# Side-chain changes in a minibinder against a Legionella vir region protein

The site on the Legionella vir region protein mixes aromatic and aliphatic side chains with amides and charges. A binder must cover the nonpolar surface without stranding the polar groups beside it, which give up water as the complex forms. All structures and binding effects described here were computed, not measured.

Target sequence: MNAKRINRLFLQFGAFYGQLWRNQLKEENFIKFMKQQWQEALCEIDDRTFELAIKECRTNREFPPTLPQFVDMCRDIKRRHNFIRRVEKERPRNLEVAAFNLAKIKQQLNMKL

Starting minibinder, 68 residues: SEEELLAEIEEIYRENPEKRREFANFGRQMMVMADLAAKKGTMSREEVIRMYLKNIESVIAEEEAAAQ

A model of the two together, with the target as the first chain:
Amino acid sequence: MNAKRINRLFLQFGAFYGQLWRNQLKEENFIKFMKQQWQEALCEIDDRTFELAIKECRTNREFPPTLPQFVDMCRDIKRRHNFIRRVEKERPRNLEVAAFNLAKIKQQLNMKL
Amino acid sequence: SEEELLAEIEEIYRENPEKRREFANFGRQMMVMADLAAKKGTMSREEVIRMYLKNIESVIAEEEAAAQ
């Protein structure tokens, strides 16, 4: 239950995107429903990942994300963090193979973006 | 019906071409929300689309009033 951080995100997106975000928020019942869906989709995301995704929106996006786009941003951030931790824990021989494969995947993802 | 509501929205976009671009993200968000509402059974797709239509009509009405 993280209604407070979703309320904050909606205010921050209003500041980031202006009328492109705020014009979506004229109907109170729609706002309530939208916030509920954002809460449910993001409830498993840790606060650090959540804040990093907001920062990426602030610096790198001209238009507000949809819920699936924001969820994808959170997942990408989390994958990067998990890979770094796994590489640091594994033996050098295994890390060499894993690092090579992950670098290849990152290159492919960047080309599609 | 949903078809009639979507046609009303399209007519608004034809009459206000800059709104098509301005509301593009909101329209995508609305369709996501409509799909979720139907899947969960909390609201019909028609109800969500009607809220969207009311919202964009309100924005346009406010802008027209402010211009005069």

The binder met the site mainly through helix 2, supported by helix 3 and the loop between them. Each mutant was compared with the working design, the best obtained up to that point. Residues belong to the binder unless assigned to the target.

## Asn55Glu + Glu62Leu

With Asn55Glu + Glu62Leu introduced, predicted binding was severely impaired. In helix 3, Asn55 had hydrogen-bonded to the backbone of target Asn23, and Glu62 had formed a salt bridge with target Lys26. Neither new side chain can normally donate a hydrogen bond, and leucine cannot pair with a charge. No reliable complex emerged.

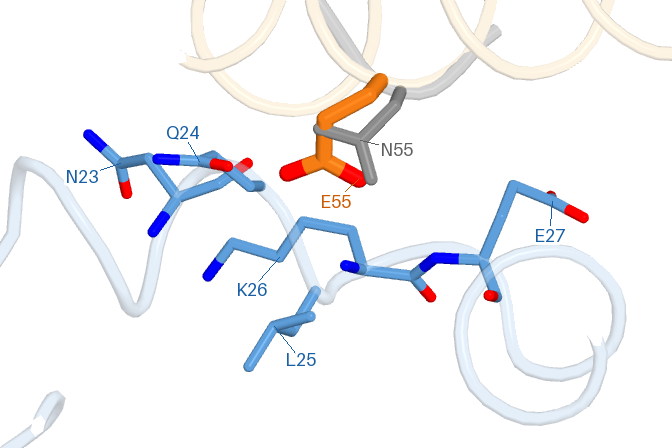
Asn55Glu overlaid on the earlier pose near target Asn23 and Lys26, with the old side chain gray, the new one orange and target residues blue. Each close-up shows one of several predicted models, with close polar atoms joined by dashes; only those that persist from model to model count as bonds in the text.

## Phe26His + Leu36Ile + Ser58Glu

The predicted effect of Phe26His + Leu36Ile + Ser58Glu was strongly favorable, and this mutant became the working design. In helix 2, Phe26 had rested against target Gln24. In a shifted pose, His26 kept that contact, reached target Asn23 and hydrogen-bonded to the backbone of target Gln19 and Leu20, which a phenyl ring cannot do. Ile36 retained target Gln37, while Glu58 in helix 3 gained contact with target Lys26. Their separate contributions were unresolved.

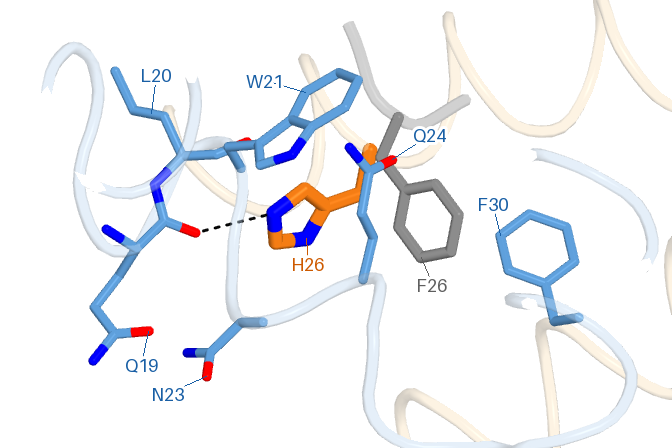
Phe26His beside target Gln19, Leu20, Asn23 and Gln24.

## Asn25Gln + Thr42Val

Versus the working design, Asn25Gln + Thr42Val was predicted to be the weaker binder. In helix 2, the longer Gln25 traded a hydrogen bond to the backbone of target Leu20 for bonds to target Gln69 and the Pro64 backbone. Val42, in the loop, settled against target Phe33, which threonine had only grazed. The pose shifted, separating Glu22 from target Asn23 and His26 from target Gln24, perhaps offsetting the gains.

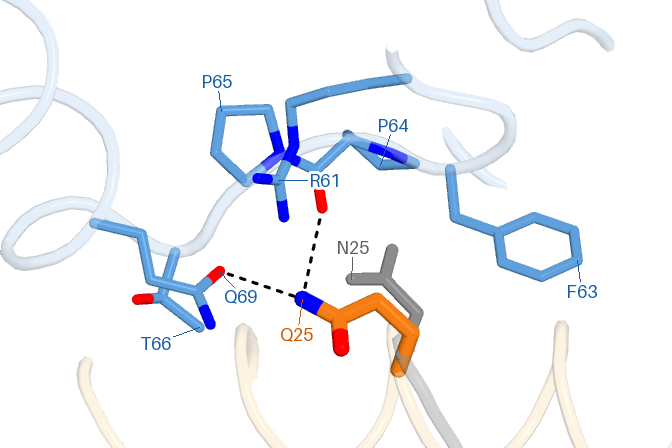
Asn25Gln near target Phe63, Pro64 and Gln69, with the old binder overlaid on the new pose.

## Asn25Gly + Lys40Arg + Glu58Asp

Introduced into the working design, Asn25Gly + Lys40Arg + Glu58Asp produced a large loss in predicted binding, with no dependable pose. Glycine removed the amide bonded to target Leu20 and may have loosened helix 2. Arginine kept the charge but altered the geometry of a lysine that had engaged target Gln37 and Glu40, while aspartate shortened the reach toward target Lys26.

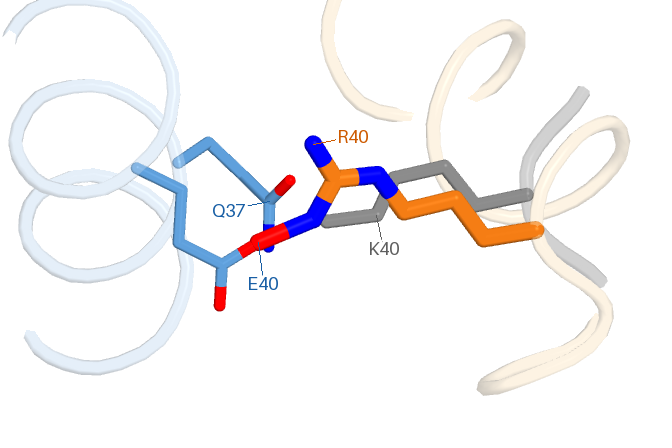
Lys40Arg beside target Gln37 and Glu40.

## Thr42Val + Glu62Gln

With Thr42Val + Glu62Gln introduced, predicted binding improved, and both changes were carried forward. Val42 again met target Phe33, a methyl replacing the hydroxyl beside the ring. Gln62 gave up the salt bridge to target Lys26, instead touching target Gln19 and hydrogen-bonding to target Asn23 in a shifted pose. That salt bridge thus appeared dispensable, and the earlier setback with Val42 more likely reflected Gln25.

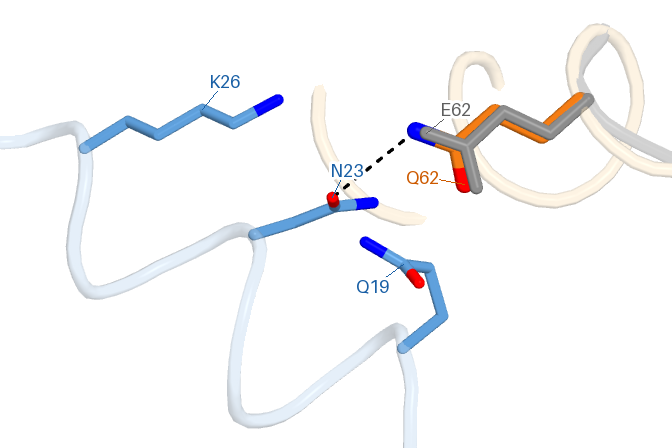
Glu62Gln near target Gln19, Asn23 and Lys26, with the old binder overlaid on the new pose.

## Tyr13Trp + Arg28Ile

The computed effect of Tyr13Trp + Arg28Ile was highly detrimental. Trp13 in helix 1 reached target Leu102, outside the main site, where tyrosine had made no lasting contact. Ile28 in helix 2, like arginine, only brushed the target. The accompanying shift pulled Phe23 and His26 out of their packing with target Leu20 and Glu22 off target Phe63, possibly outweighing the new contacts.

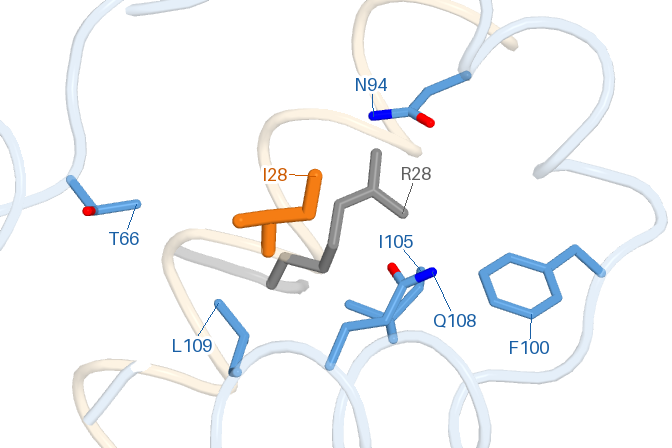
Arg28Ile near target Thr66 and Leu109.

## Arg28Lys + Ala37Asn

Against the working design, Arg28Lys + Ala37Asn was modelled as a far weaker binder. Lys28 lost a marginal contact with target Thr66. Asn37, late in helix 2, stayed on target Phe33 and added a hydrogen bond to target Gln37. However, the binder moved, and Arg21 lost target Glu62 and Phe63. The larger, polar amide may have fitted poorly where alanine had sat.

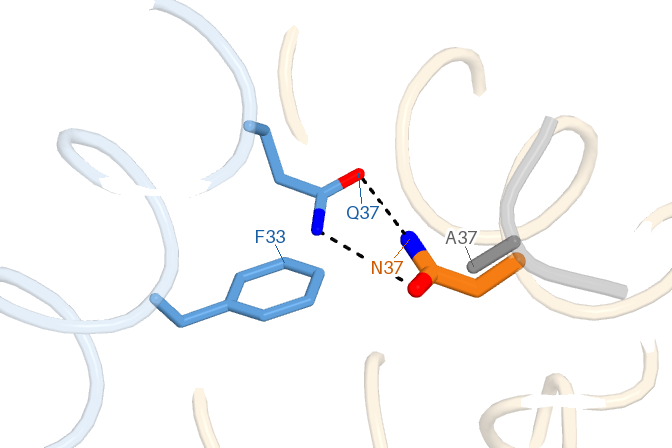
Ala37Asn beside target Phe33 and Gln37, with the old binder overlaid on the new pose.

## Arg45Glu + Asn55Lys

Arg45Glu + Asn55Lys produced a steep fall in predicted binding, and no trustworthy complex was obtained. Both changes lay in helix 3, where Arg45 had made no stable target contact and Asn55 had lain against target Gln24. With both glutamate and lysine at 55 appearing in unfavorable mutants, a long, charged side chain may suit this position poorly.

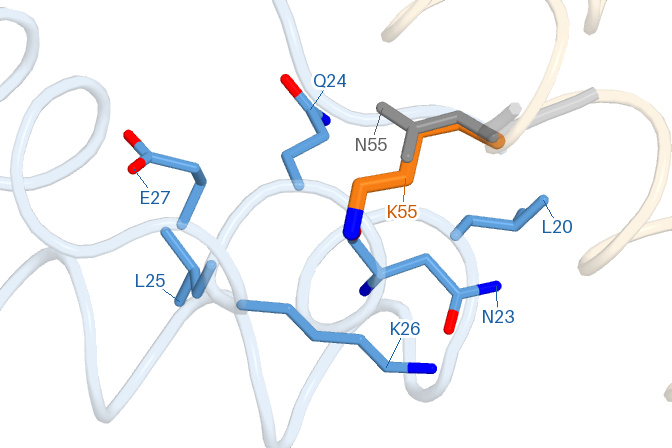
Asn55Lys near target Asn23, Gln24 and Lys26.

## Ile9Leu + Lys54His

With Ile9Leu + Lys54His introduced, predicted binding deteriorated sharply, leaving the pose uncertain. Ile9 in helix 1 had not engaged the target, so any effect there was probably indirect. Lys54 in helix 3 had formed a salt bridge with target Glu27, which the shorter, mostly neutral histidine was unlikely to maintain.

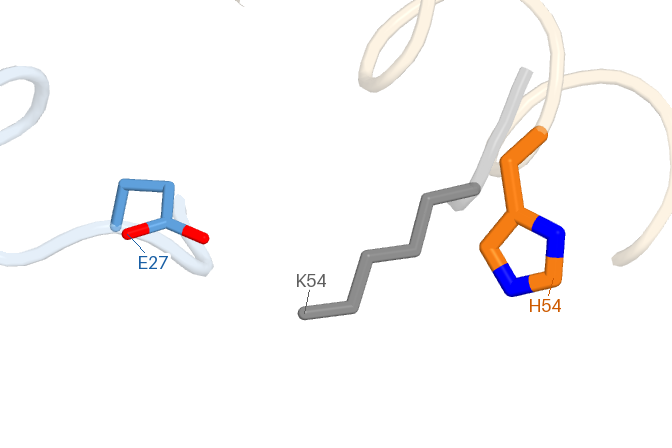
Lys54His beside target Glu27.

## Leu6Asp + Glu22Ser + Val32Thr

The modelled effect of Leu6Asp + Glu22Ser + Val32Thr was very unfavorable. In helix 2, the short Ser22 kept target Phe63 but lost target Leu20. Valine at 32 had packed against target Thr66 and Pro68, whereas the more polar threonine only skimmed the proline. Position 6 stayed clear of the target, although a charge there may have disturbed helix 1.

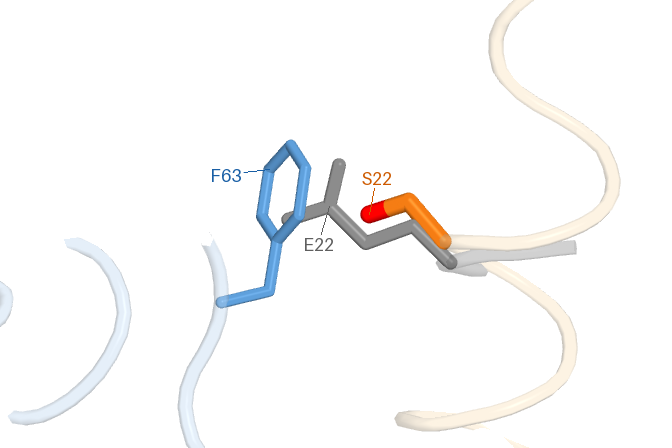
Glu22Ser beside target Phe63, with the old binder overlaid on the new pose.

## Ala24Val + Gly27Leu

Relative to the working design, Ala24Val + Gly27Leu was expected to bind much more weakly and had no well-defined pose. Neither original helix 2 residue had consistently touched the target, so lost contacts did not explain the result. The added bulk may have crowded the binder's fold.

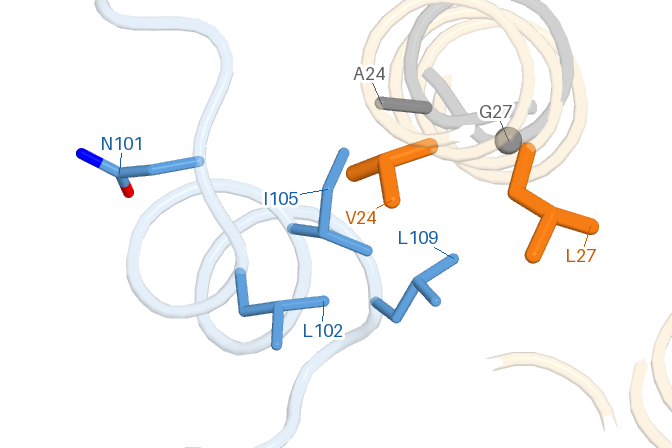
Ala24Val + Gly27Leu overlaid on the earlier pose near target Leu102, Ile105 and Leu109.

## Phe23Leu + Met51Ile

Phe23Leu + Met51Ile produced a gain in predicted binding and gave the new working design. Leu23 in helix 2 preserved contact with target Leu20 using a smaller side chain. The branched Ile51 in helix 3 kept target Phe30 and added target Glu27. Asn55 gained hydrogen bonds to target Asn23 and the backbone of target Leu20 and Gln24, suggesting that the pair seated helix 3 more closely.

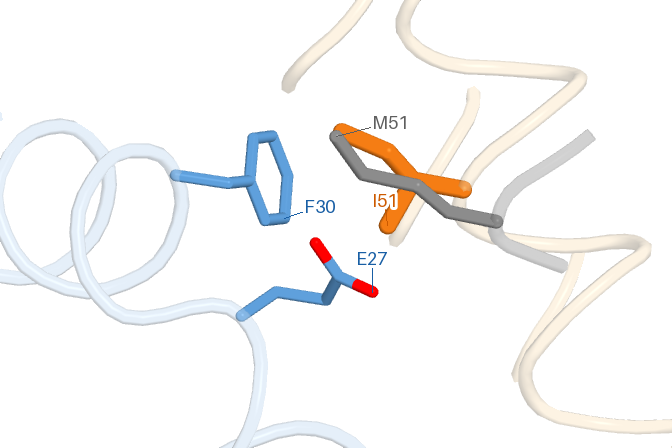
Met51Ile beside target Glu27 and Phe30.

## Ile51Val + Lys54Ala

With Ile51Val + Lys54Ala introduced, predicted binding was impaired. Val51 still touched target Glu27 and Phe30, but Ala54 abolished the salt bridge to that glutamate. A new bridge between Glu58 and target Lys26 apparently did not compensate. The lost charge was a plausible cause, although valine also offered less nonpolar surface.

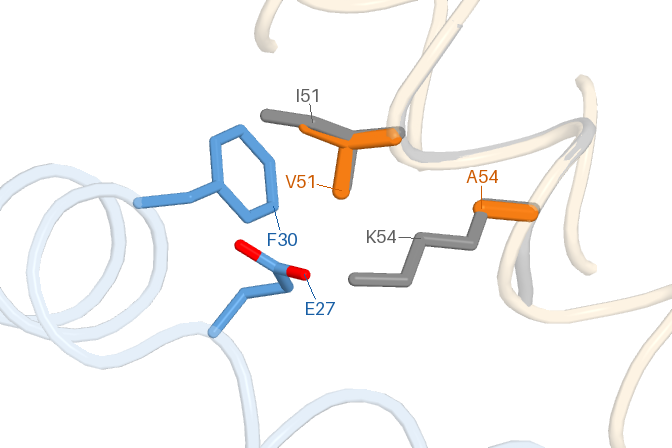
Ile51Val + Lys54Ala near target Glu27 and Phe30.

## Arg28Lys + Met33Arg + Ile36Val

The predicted effect of Arg28Lys + Met33Arg + Ile36Val was severely detrimental, and the binder could not be placed reliably. Met33, central to helix 2, had nestled among target Phe30, Met34, Gln37 and Leu67. Burying arginine in this largely nonpolar pocket would probably be costly. The other changes altered more peripheral contacts with target Thr66 and Gln37.

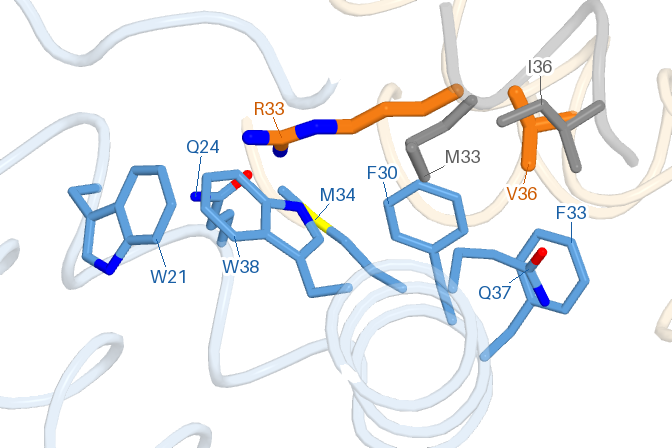
Met33Arg + Ile36Val overlaid on the earlier pose near target Phe30, Met34 and Gln37.

## Asn25Asp + Gln29His

Versus the working design, Asn25Asp + Gln29His was computed to be much the weaker binder, without a credible pose. In helix 2, Asn25 had contacted target Phe63, and Gln29 had lain along target Pro64 and Thr66. A charge beside the aromatic ring, or a rigid imidazole replacing flexible glutamine, may have fitted this loop badly.

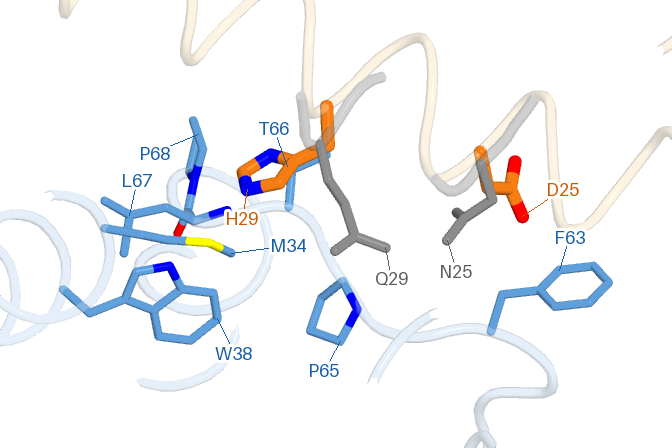
Asn25Asp + Gln29His overlaid on the earlier pose near target Phe63, Pro65 and Thr66.

## Val32Ala + Ile36Leu + Ile51Val

Val32Ala + Ile36Leu + Ile51Val produced a major loss in predicted binding. Ala32 no longer reached target Thr66 or Pro68, Leu36 exchanged target Gln37 for Phe33, and Val51 lost target Phe30. The drop exceeded that of the other Val51 mutant, consistent with an added penalty for thinning the packing at position 32.

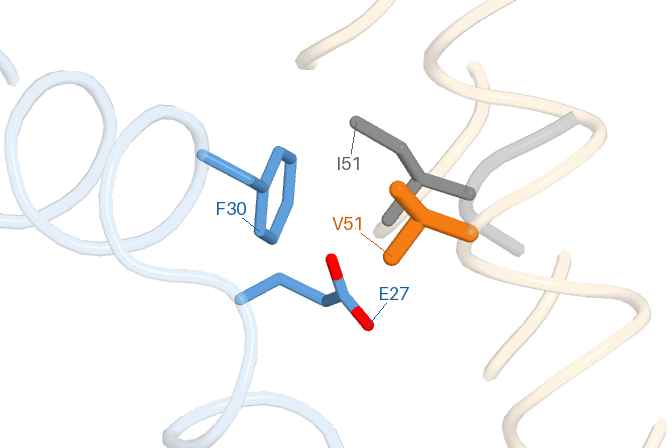
Ile51Val beside target Glu27 and Phe30.

## Glu22Phe + Ala37Val

With Glu22Phe + Ala37Val introduced, predicted binding suffered greatly, and no convincing complex formed. Glu22 had lain against target Leu20 and Phe63, and Ala37 against target Phe33. Although both replacements were hydrophobic, their bulk may have obstructed helix 2 at either end.

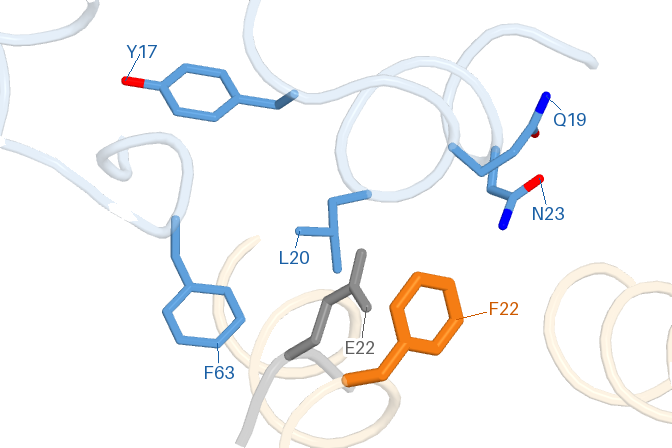
Glu22Phe near target Leu20 and Phe63.

## Met33Ala + Lys54Arg + Gln62Ser

The computed effect of Met33Ala + Lys54Arg + Gln62Ser was strongly adverse, with the pose unresolved. Alanine presumably left the methionine pocket empty. Serine was probably too short for the hydrogen bonds Gln62 had made to target Gln19 and Asn23, while Arg54 preserved the charge facing target Glu27.

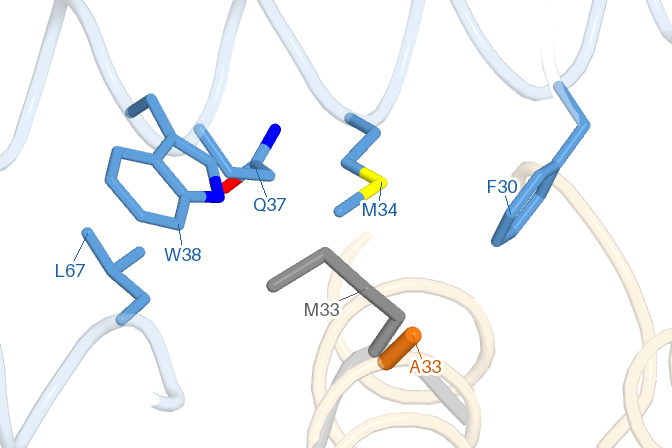
Met33Ala overlaid on the earlier pose near target Phe30, Met34 and Leu67.

## Final design and requirements of the site

The best design carried Phe23Leu + Phe26His + Leu36Ile + Thr42Val + Met51Ile + Ser58Glu + Glu62Gln. Its interface was modelled with confidence, and its predicted binding was far better than that of the starting design.

Final sequence: SEEELLAEIEEIYRENPEKRRELANHGRQMMVMADIAAKKGVMSREEVIRIYLKNIEEVIAQEEAAAQ

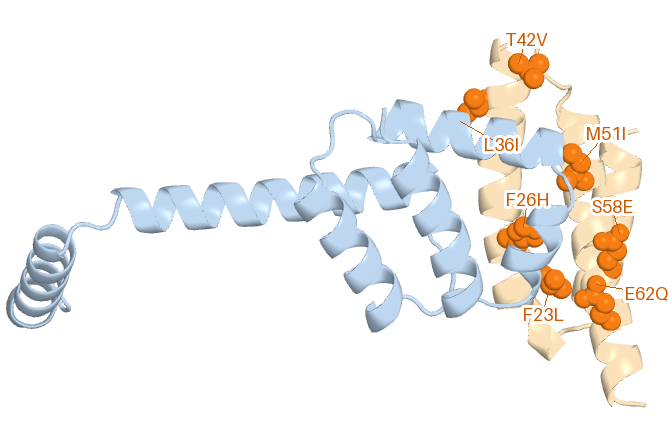
The final complex, with the target pale blue, the binder pale orange and side chains differing from the start as orange spheres.

Because changes came in groups, preferences at single positions remained inferences. The predictions favored a nonpolar center: flexible Met33 in the pocket lined by target Phe30, Met34 and Leu67, Val32 against target Pro68, Ile51 against target Phe30, and small Ala37 with Val42 against target Phe33. Leu23, His26 and Glu22 covered target Leu20, while neutral Asn25 and Gln29 followed the target loop from Phe63 to Thr66.

Around this center, the predictions favored the amides of Asn55 and Gln62, together with Glu58, as hydrogen-bond partners for target Asn23 and its neighbors. Positive charges at Lys54 and Arg21 matched target Glu27 and Glu62. The predictions argued against charge at 25, 33 or 55, smaller side chains at 32, 33 or 51, added bulk at 24, 27 or 37, and removal of the charge at 54.